Side-chain chemistry of a minibinder against a Thiohalocapsa DUF5335 protein

This site on a DUF5335 family protein from Thiohalocapsa poses a problem of mixed chemistry. Tryptophan, leucine and methionine side chains lie among loops bearing aspartates and arginines, so a binder must cover nonpolar surface without stranding charged groups away from water. The binder here is a helical miniprotein of 81 residues. All structures and binding outcomes are predictions drawn from modeled interfaces, and none is measured.

Target sequence: MAHAEIHSPDHTRTDTLMRTETVPPNAWPDACADFSRTHHGWLVQVLTLPTTAVADGDRTSAKEIAADLPLAEVAAVAADPLPNIDIRVGDQRRRTVQRVERPKSLKIEKDPDGAVMGLRIDDSDGVTTLVHFRTVMPTERLDGLAASEH

Starting binder sequence: SEAQKILNKYIPKIDEKLDEFIKKNPGATKSEIAQHVFNDLQAAIYKELDENDVELSDKDYEKMDKELIEEIYKVFRKKLQ

Backbone model:
């Protein structure tokens, strides 16, 4: 083998040690705008599932809203008492919009080295929406190279 | 094939994309740099495939992603030396 496996199985992303950064609600508009600008056009999977199933790693009740569509926008849209969060994927002709009503938390998901892996939005009705970048670069090949050169 | 021609169009852009991101993001980790460049190029490649009505199987997309990943690491390793 000339190199380590480049592409992990899709479910391995959910098994990776992951950090989350909670975005306070007053920062949702700016964080959504920044996320959209930084990751515009990146291919995303969008899922909804029960919040309890996320912790259990149980995808049997997941609904796939989008598979490998380009991210167009994530936006906080004014509503009471907190904004709704809209997720727009696809192009003008094949656009899918997922609206998360009554969201209670917004978290940016990162790998241990800080690369953004996606978003997690939990709503007040016990449903979680995940926006995930499907392909994860194998970071251990870079870490091994850098470590061996010291 | 048309898919390979499109991929080959973007492989030479890896070096400048890495340099550009590193310059704009001097505190970025190696993971952030590699992932960002991969996702930007993947997005551009997939958009061009769609614009040219090139349809690939899931397996062929995975092979293309793997090839892009390998080429990014090849260039990035040279920059880290």
């Amino acid at each position: 083998m000339a190199h380590a496996e480049i592409h992990s199985p899709d479910h391995t992303r959910t098994d990776t040690l992951m950090r989350t950064e909670t975005v306070p609600p007053n920062a949702w508009p700016d964080a959504c705008a920044d996320f959209s600008r930084t990751h515009h056009g990146w291919l995303v999977q969008v899922l909804t599932l029960p919040t309890t199933a996320v912790a259990d790693g149980d995808r049997t009740s997941a609904k796939e809203i989008a598979a490998d569509l380009p991210l167009a926008e994530v936006a906080a849209v004014a509503a009471d008492p907190l904004p709704n969060i809209d997720i727009r994927v696809g192009d003008q002709r094949r656009r899918t919009v997922q609206r998360v009503e009554r969201p209670k938390s917004l978290k940016i998901e990162k790998d241990p080295d800080g690369a953004v892996m996606g978003l997690r939005i939990d709503d007040s009705d016990g449903v979680t929406t995940l926006v995930h970048f499907r392909t994860v670069m194998p970071t251990e090949r870079l870490d091994g190279l850098a470590a061996s050169e010291h | 094939s048309e898919a390979q021609k499109i991929l080959n169009k973007y492989i030479p852009k890896i070096d400048e994309k890495l340099d550009e991101f590193i310059k704009k993001n001097p505190g970025a980790t190696k993971s952030e740099i590699a992932q960002h460049v991969f996702n930007d190029l993947q997005a551009a490649i997939y958009k061009e495939l769609d614009e040219n009505d090139v349809e690939l199987s899931d397996k062929d997309y995975e092979k293309m992603d793997k090839e892009l990943i390998e080429e990014i690491y090849k260039v990035f390793r040279k920059k880290l030396q």

Each variant is made from, and compared with, the baseline, meaning the best design so far. Mutations always refer to the binder.

1. Should the binder carry E32I/I69L, its affinity is predicted to fall. I32 in helix 2 still lies against target G114 and A115, and L69 in helix 3 against target M137. Binder Q35, however, loses its hydrogen bonds to the target backbone at T135 and M137, suggesting an indirect cost.

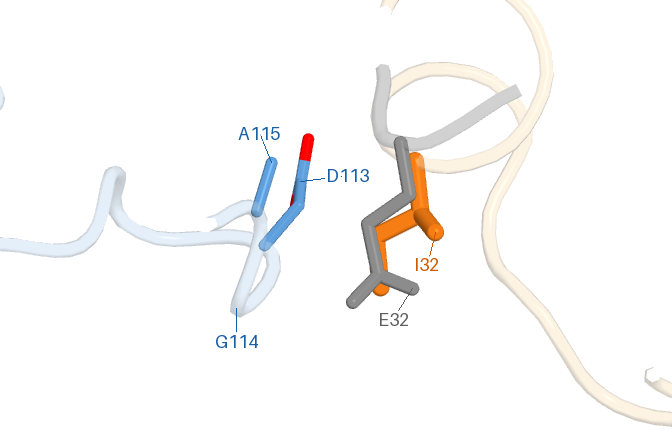
E32I beside target D113, G114 and A115, with the old side chain gray, the new one orange and target residues blue. In every panel, a dashed line is a polar contact in that particular model; a bond that most other predictions lack is treated as absent in the text.

2. Versus the baseline, S31L/R77W is predicted to bind worse. Leucine in helix 2 reaches target A115 and L142 but cannot reproduce the serine's hydrogen bond to target D111. Tryptophan in helix 3 removes a like charge near target R141 but gives up packing on target L145. Either loss could contribute.

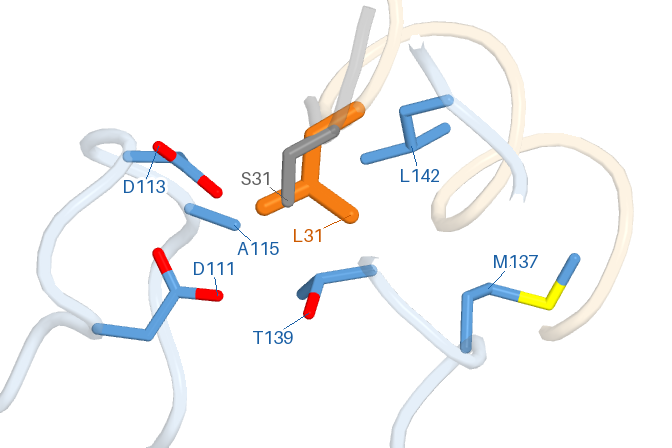
S31L with target D111, D113, A115 and L142.

3. With K30E/E32Q in place, modeled binding weakens. In helix 2, Q32 adds a hydrogen bond to the backbone of target G114, while E30 only grazes target L142, where lysine's longer hydrocarbon stem rests in the baseline. Binder A34 and I72 also leave target M137, so lost packing may outweigh the polar gain.

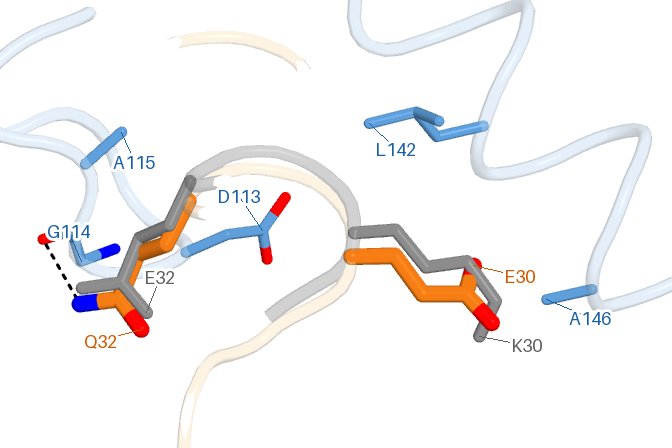
E32Q and K30E with target G114, A115 and L142.

4. Should the binder carry E32D/R77E, its predicted affinity drops sharply. The shorter aspartate largely withdraws from target G114 and A115. E77 could in principle pair with target R141, but it scarcely reaches it, and the contact with target L145 disappears.

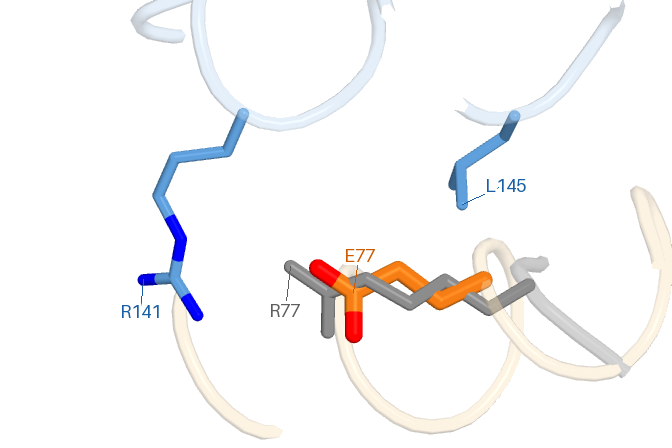
R77E with target R141 and L145.

5. Versus the baseline, N39H/I69M is predicted to bind better, and both mutations are carried forward. In helix 2, asparagine contacts only target W42, whereas the histidine ring also meets target F133 and R134. M69 keeps the isoleucine's contact with target M137. The broader packing of histidine is a likely explanation, although the pair does not isolate it.

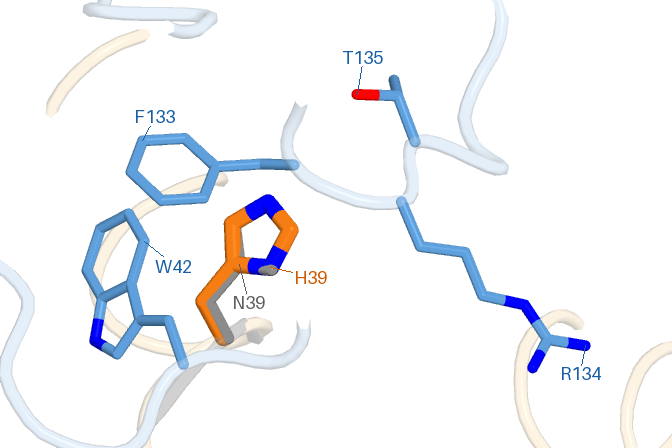
N39H with target W42, F133 and R134.

6. With E70R/F76D in place, the binder is expected to bind less well. Reversing the charge at position 70 in helix 3 removes a salt bridge to target R141, while position 76 has no stable contact before or after. The binder shifts, and its M69 and Y73 lose target M137, so the disturbance appears to spread beyond the salt bridge.

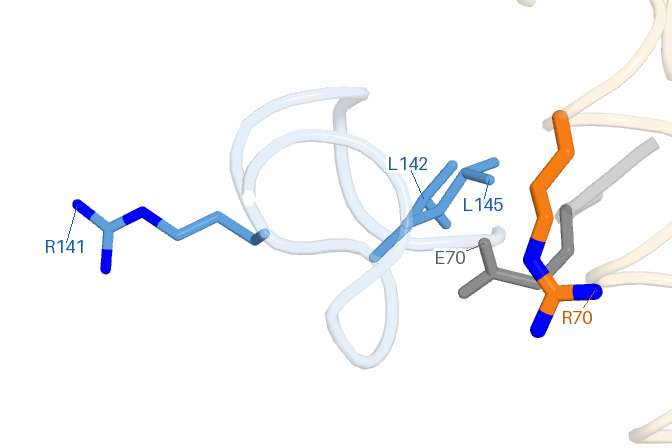
E70R with target R141, L142 and L145.

7. Should the binder carry A43V/D65N, its computed affinity falls. Valine in helix 2 sits more firmly on target G41 than alanine does. In helix 3, the neutral amide forfeits the aspartate's salt bridge to target R134 and its packing on target V136. Binder D40 and D50 also lose polar contacts, leaving several possible causes.

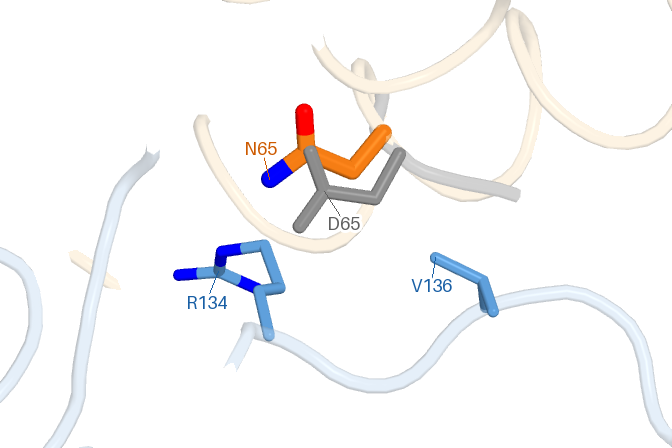
D65N with target R134 and V136.

8. Versus the baseline, K59R/E70D is predicted to bind about equally well and is not retained. Position 59 in helix 3 makes no lasting target contact with either side chain. D70 preserves the salt bridge to target R141, suggesting that charge matters more than length there.

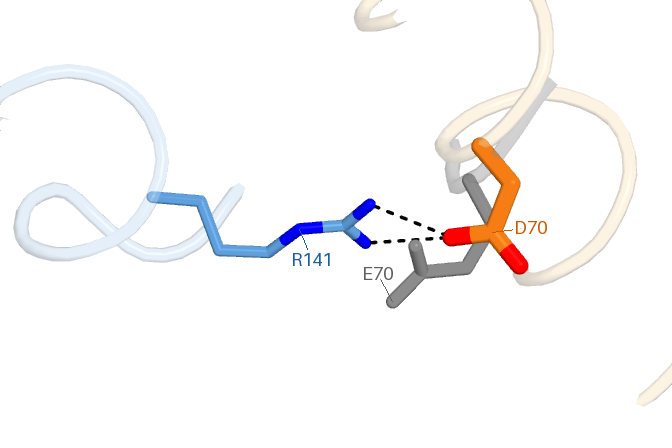
E70D with target R141.

9. With E32Q/L80V in place, modeled binding is about the same, and the baseline stands. Q32 keeps its packing on target G114 and A115 and again bonds to the G114 backbone. Near the end of helix 3, valine settles against target L145, which leucine only brushes. These added contacts bring no evident net benefit.

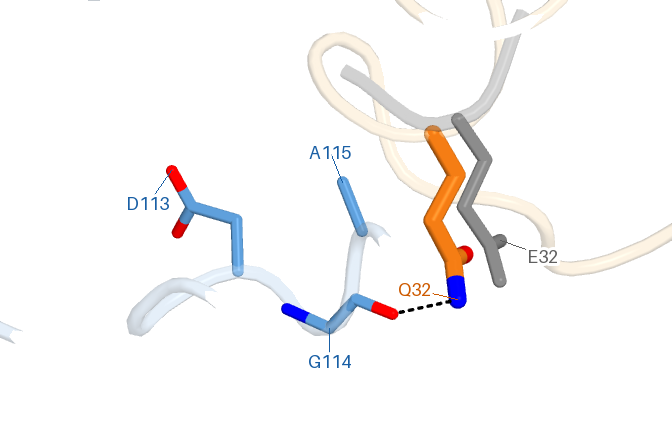
E32Q with target D113, G114 and A115.

10. Should the binder carry D40Y/K59L, its affinity is expected to decline. D40 in helix 2 hydrogen-bonds to target W42, a natural pairing of carboxylate and indole, whereas tyrosine hardly touches that residue. Position 59 remains out of contact, making the lost bond the likelier cause.

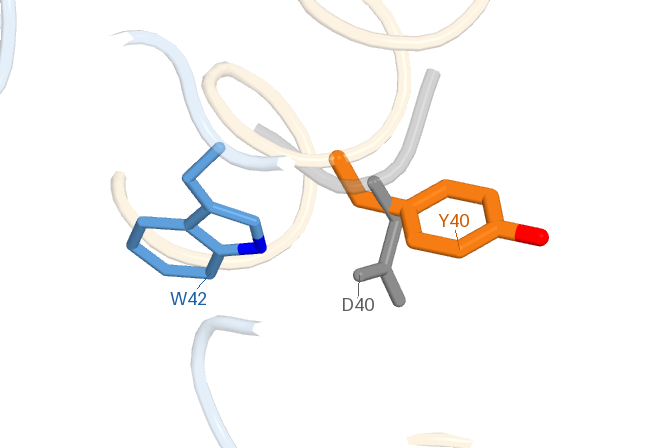
D40Y with target W42.

11. Versus the baseline, E32I/H39Y is predicted to bind far worse. I32 keeps target A115 but loses G114, and Y39 keeps target W42 and F133 but loses R134. The hydrogen bonds from binder T29 and S31 to target D113 and D111 also vanish, suggesting a loosened hold on the acidic loop.

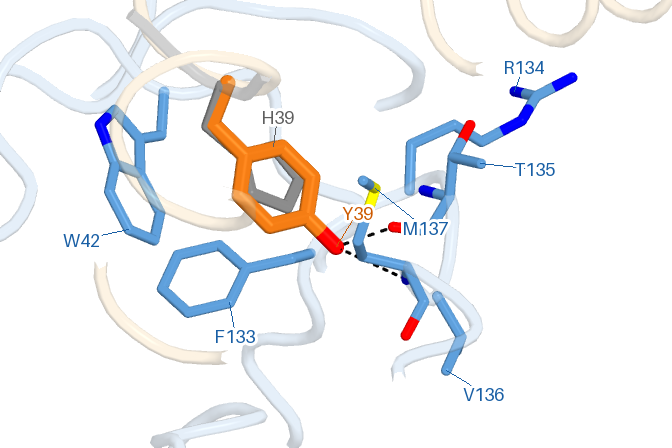
H39Y with target W42, F133, R134 and M137.

12. With H39Y/K59I in place, computed binding is much weaker. Tyrosine retains target W42 and F133 but exchanges packing on target R134 for a hydrogen bond to its backbone, and binder Q35 leaves target A115. Since neither residue at position 59 steadily engages the target, suspicion falls on the larger ring.

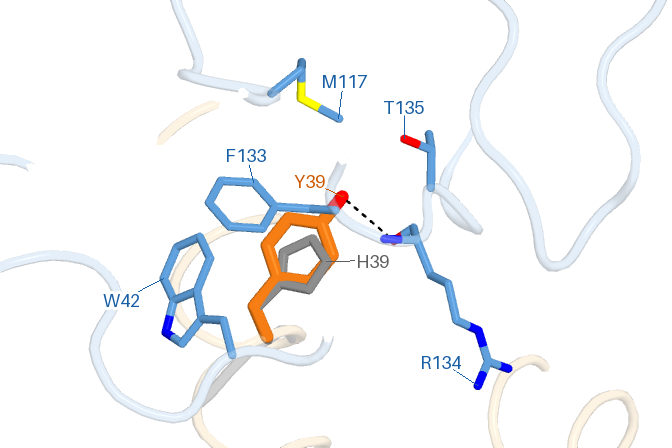
H39Y with target W42, M117, F133 and R134.

13. Should the binder carry S31N/D50E, its predicted affinity falls steeply. N31 abandons target D111 and D113 for T139 and L142, and binder T29 and E32 lose the acidic loop too. E50 in helix 2 keeps the salt bridge to target R94 and no longer sits near the like charge of target D91, so position 31 seems more likely responsible.

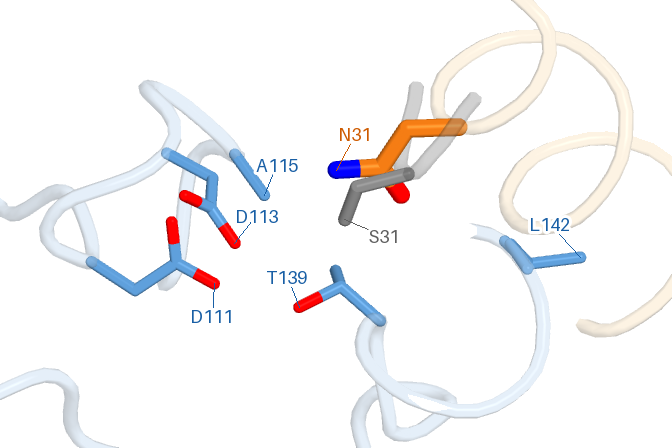
S31N with target D111, D113, T139 and L142.

14. Versus the baseline, S31V/H36W binds far worse in the prediction. Valine has no hydroxyl for target D111 and contacts target L142 instead. In helix 2, the bulky tryptophan only skims target W42, against which histidine packs. The binder moves, and its T29 and E32 again disengage, but the two mutations' effects cannot be separated.

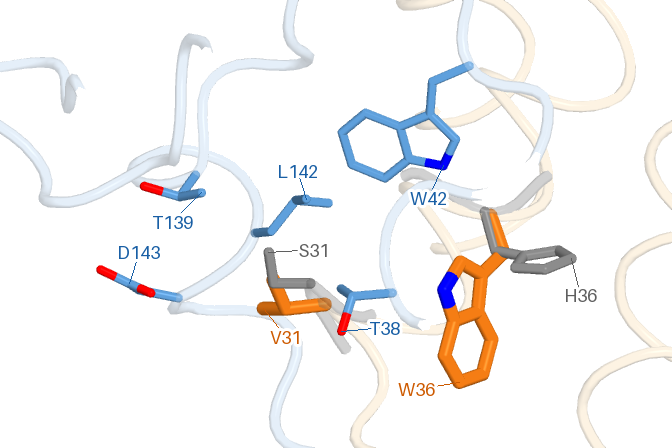
S31V and H36W with target T38, W42 and L142, the old binder laid onto the new pose.

15. With H39F/K59E in place, the binder is expected to bind much less well. Phenylalanine keeps target W42 and F133 but trades R134 for T135, and position 59 still has no steady partner. Together with the tyrosine variants, this suggests that position 39 needs the compact, polar ring of histidine, although each comparison includes another mutation.

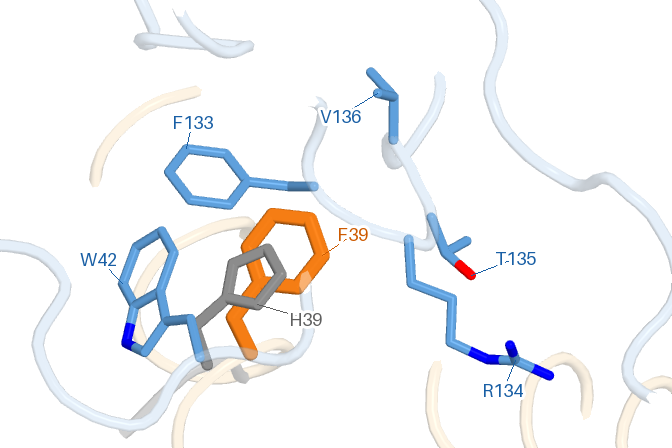
H39F with target W42, F133, R134 and T135.

16. Should the binder carry Y61K/Y73L, its predicted affinity rises, and this pair of helix 3 mutations joins the baseline. Where tyrosine only grazes target R134, K61 packs against it and forms a salt bridge with target D68. L73 gives up the tyrosine's packing on target M137, R141 and L142 and makes only marginal contacts. The new ion pair is thus the more apparent source of the gain.

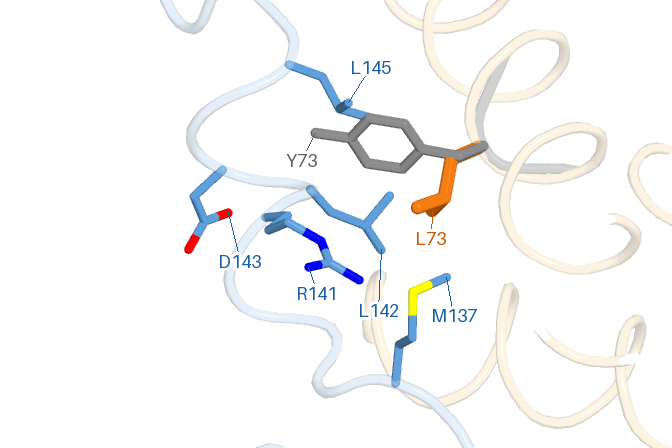
Y73L with target M137, R141, L142 and L145.

17. Versus the baseline, T29N/K61E is predicted to bind far worse. In the loop before helix 2, N29 preserves the threonine's packing and hydrogen bond at target D113. E61 loses the salt bridge to target D68 and most contact with target R134, supporting the inference that a positive charge suits this position.

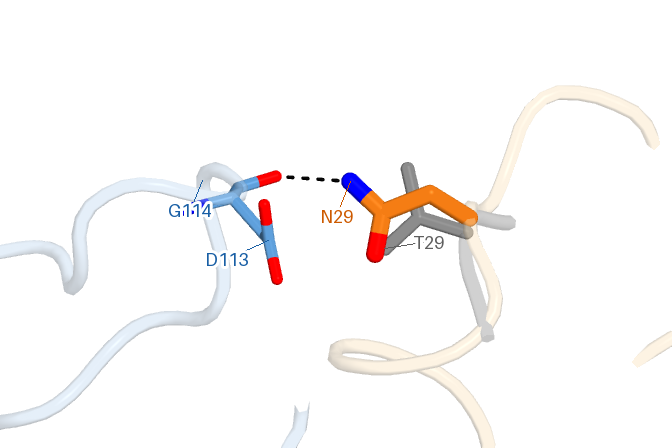
T29N with target D113 and G114.

18. With A34L/A43N in place, modeled binding weakens greatly. Both helix 2 positions gain contact: L34 packs on target L142, and N43 bonds to the backbone of target G41. Yet binder T29, E32 and Q35 lose packing along target D113 to A115. Larger side chains may keep the helix from seating closely.

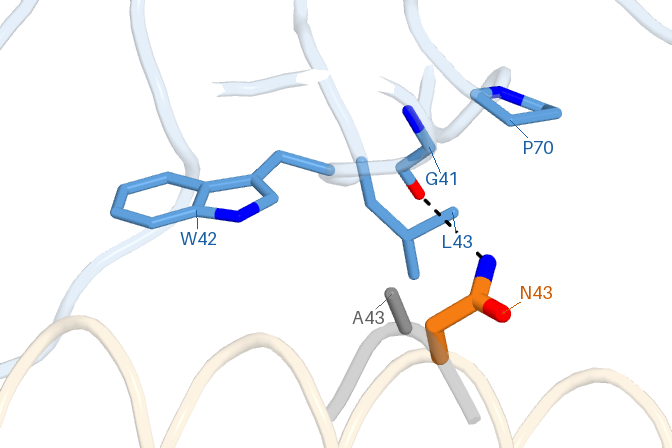
A43N with target G41, W42 and L43.

19. Should the binder carry S31A/Q42K, its affinity is predicted to fall sharply. Alanine removes the hydroxyl that bonds to target D111, and lysine puts a charge where helix 2 meets the nonpolar target L43. The complex cannot be modeled reliably, so the new contacts are unknown and these explanations remain tentative.

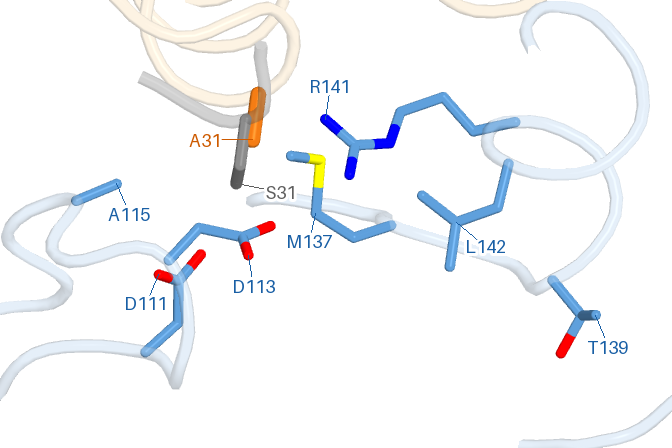
S31A with target D111, D113, A115 and L142.

The best design overall is variant 16, which carries N39H/Y61K/I69M/Y73L. It has a confidently modeled interface and is predicted to bind far better than the starting design.

Final binder sequence: SEAQKILNKYIPKIDEKLDEFIKKNPGATKSEIAQHVFHDLQAAIYKELDENDVELSDKDKEKMDKELMEEILKVFRKKLQ

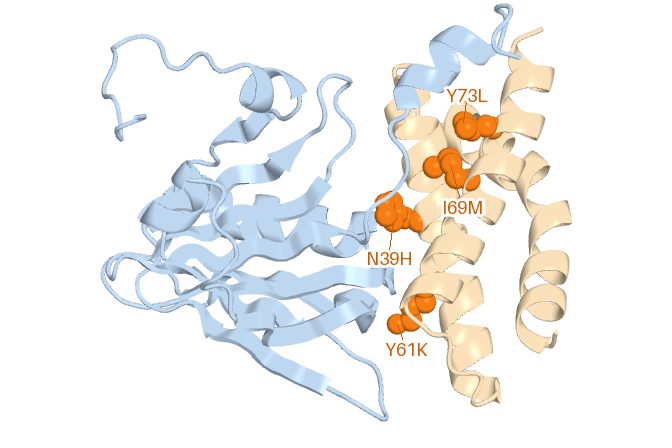
The final complex, with the target pale blue, the binder pale orange and the side chains of N39H/Y61K/I69M/Y73L as orange spheres.

For this target, the predictions favor a closely seated helix 2 with compact, largely polar side chains. At the acidic loop, binder S31 supplies a small hydroxyl for target D111, supported by binder T29, Q35 and either glutamate or glutamine at 32. Around target W42, the preferred binder residues are histidines at 36 and 39 and a hydrogen-bonding aspartate at 40. Binder Q42 and Y46 cover target L43, while binder F38 and M69 provide nonpolar surface for the target's V136 and M137 segment.

The predictions also favor complementary charges: binder K61 for target D68, binder D65 for target R134, and binder D50 for target R93 and R94. They argue against replacing serine at 31, placing larger rings at 39, making 61 acidic or enlarging the alanines at 34 and 43. Because the mutations come in pairs, these preferences are inferences, but added contacts repeatedly fail to raise predicted affinity when the hold on the acidic loop is lost.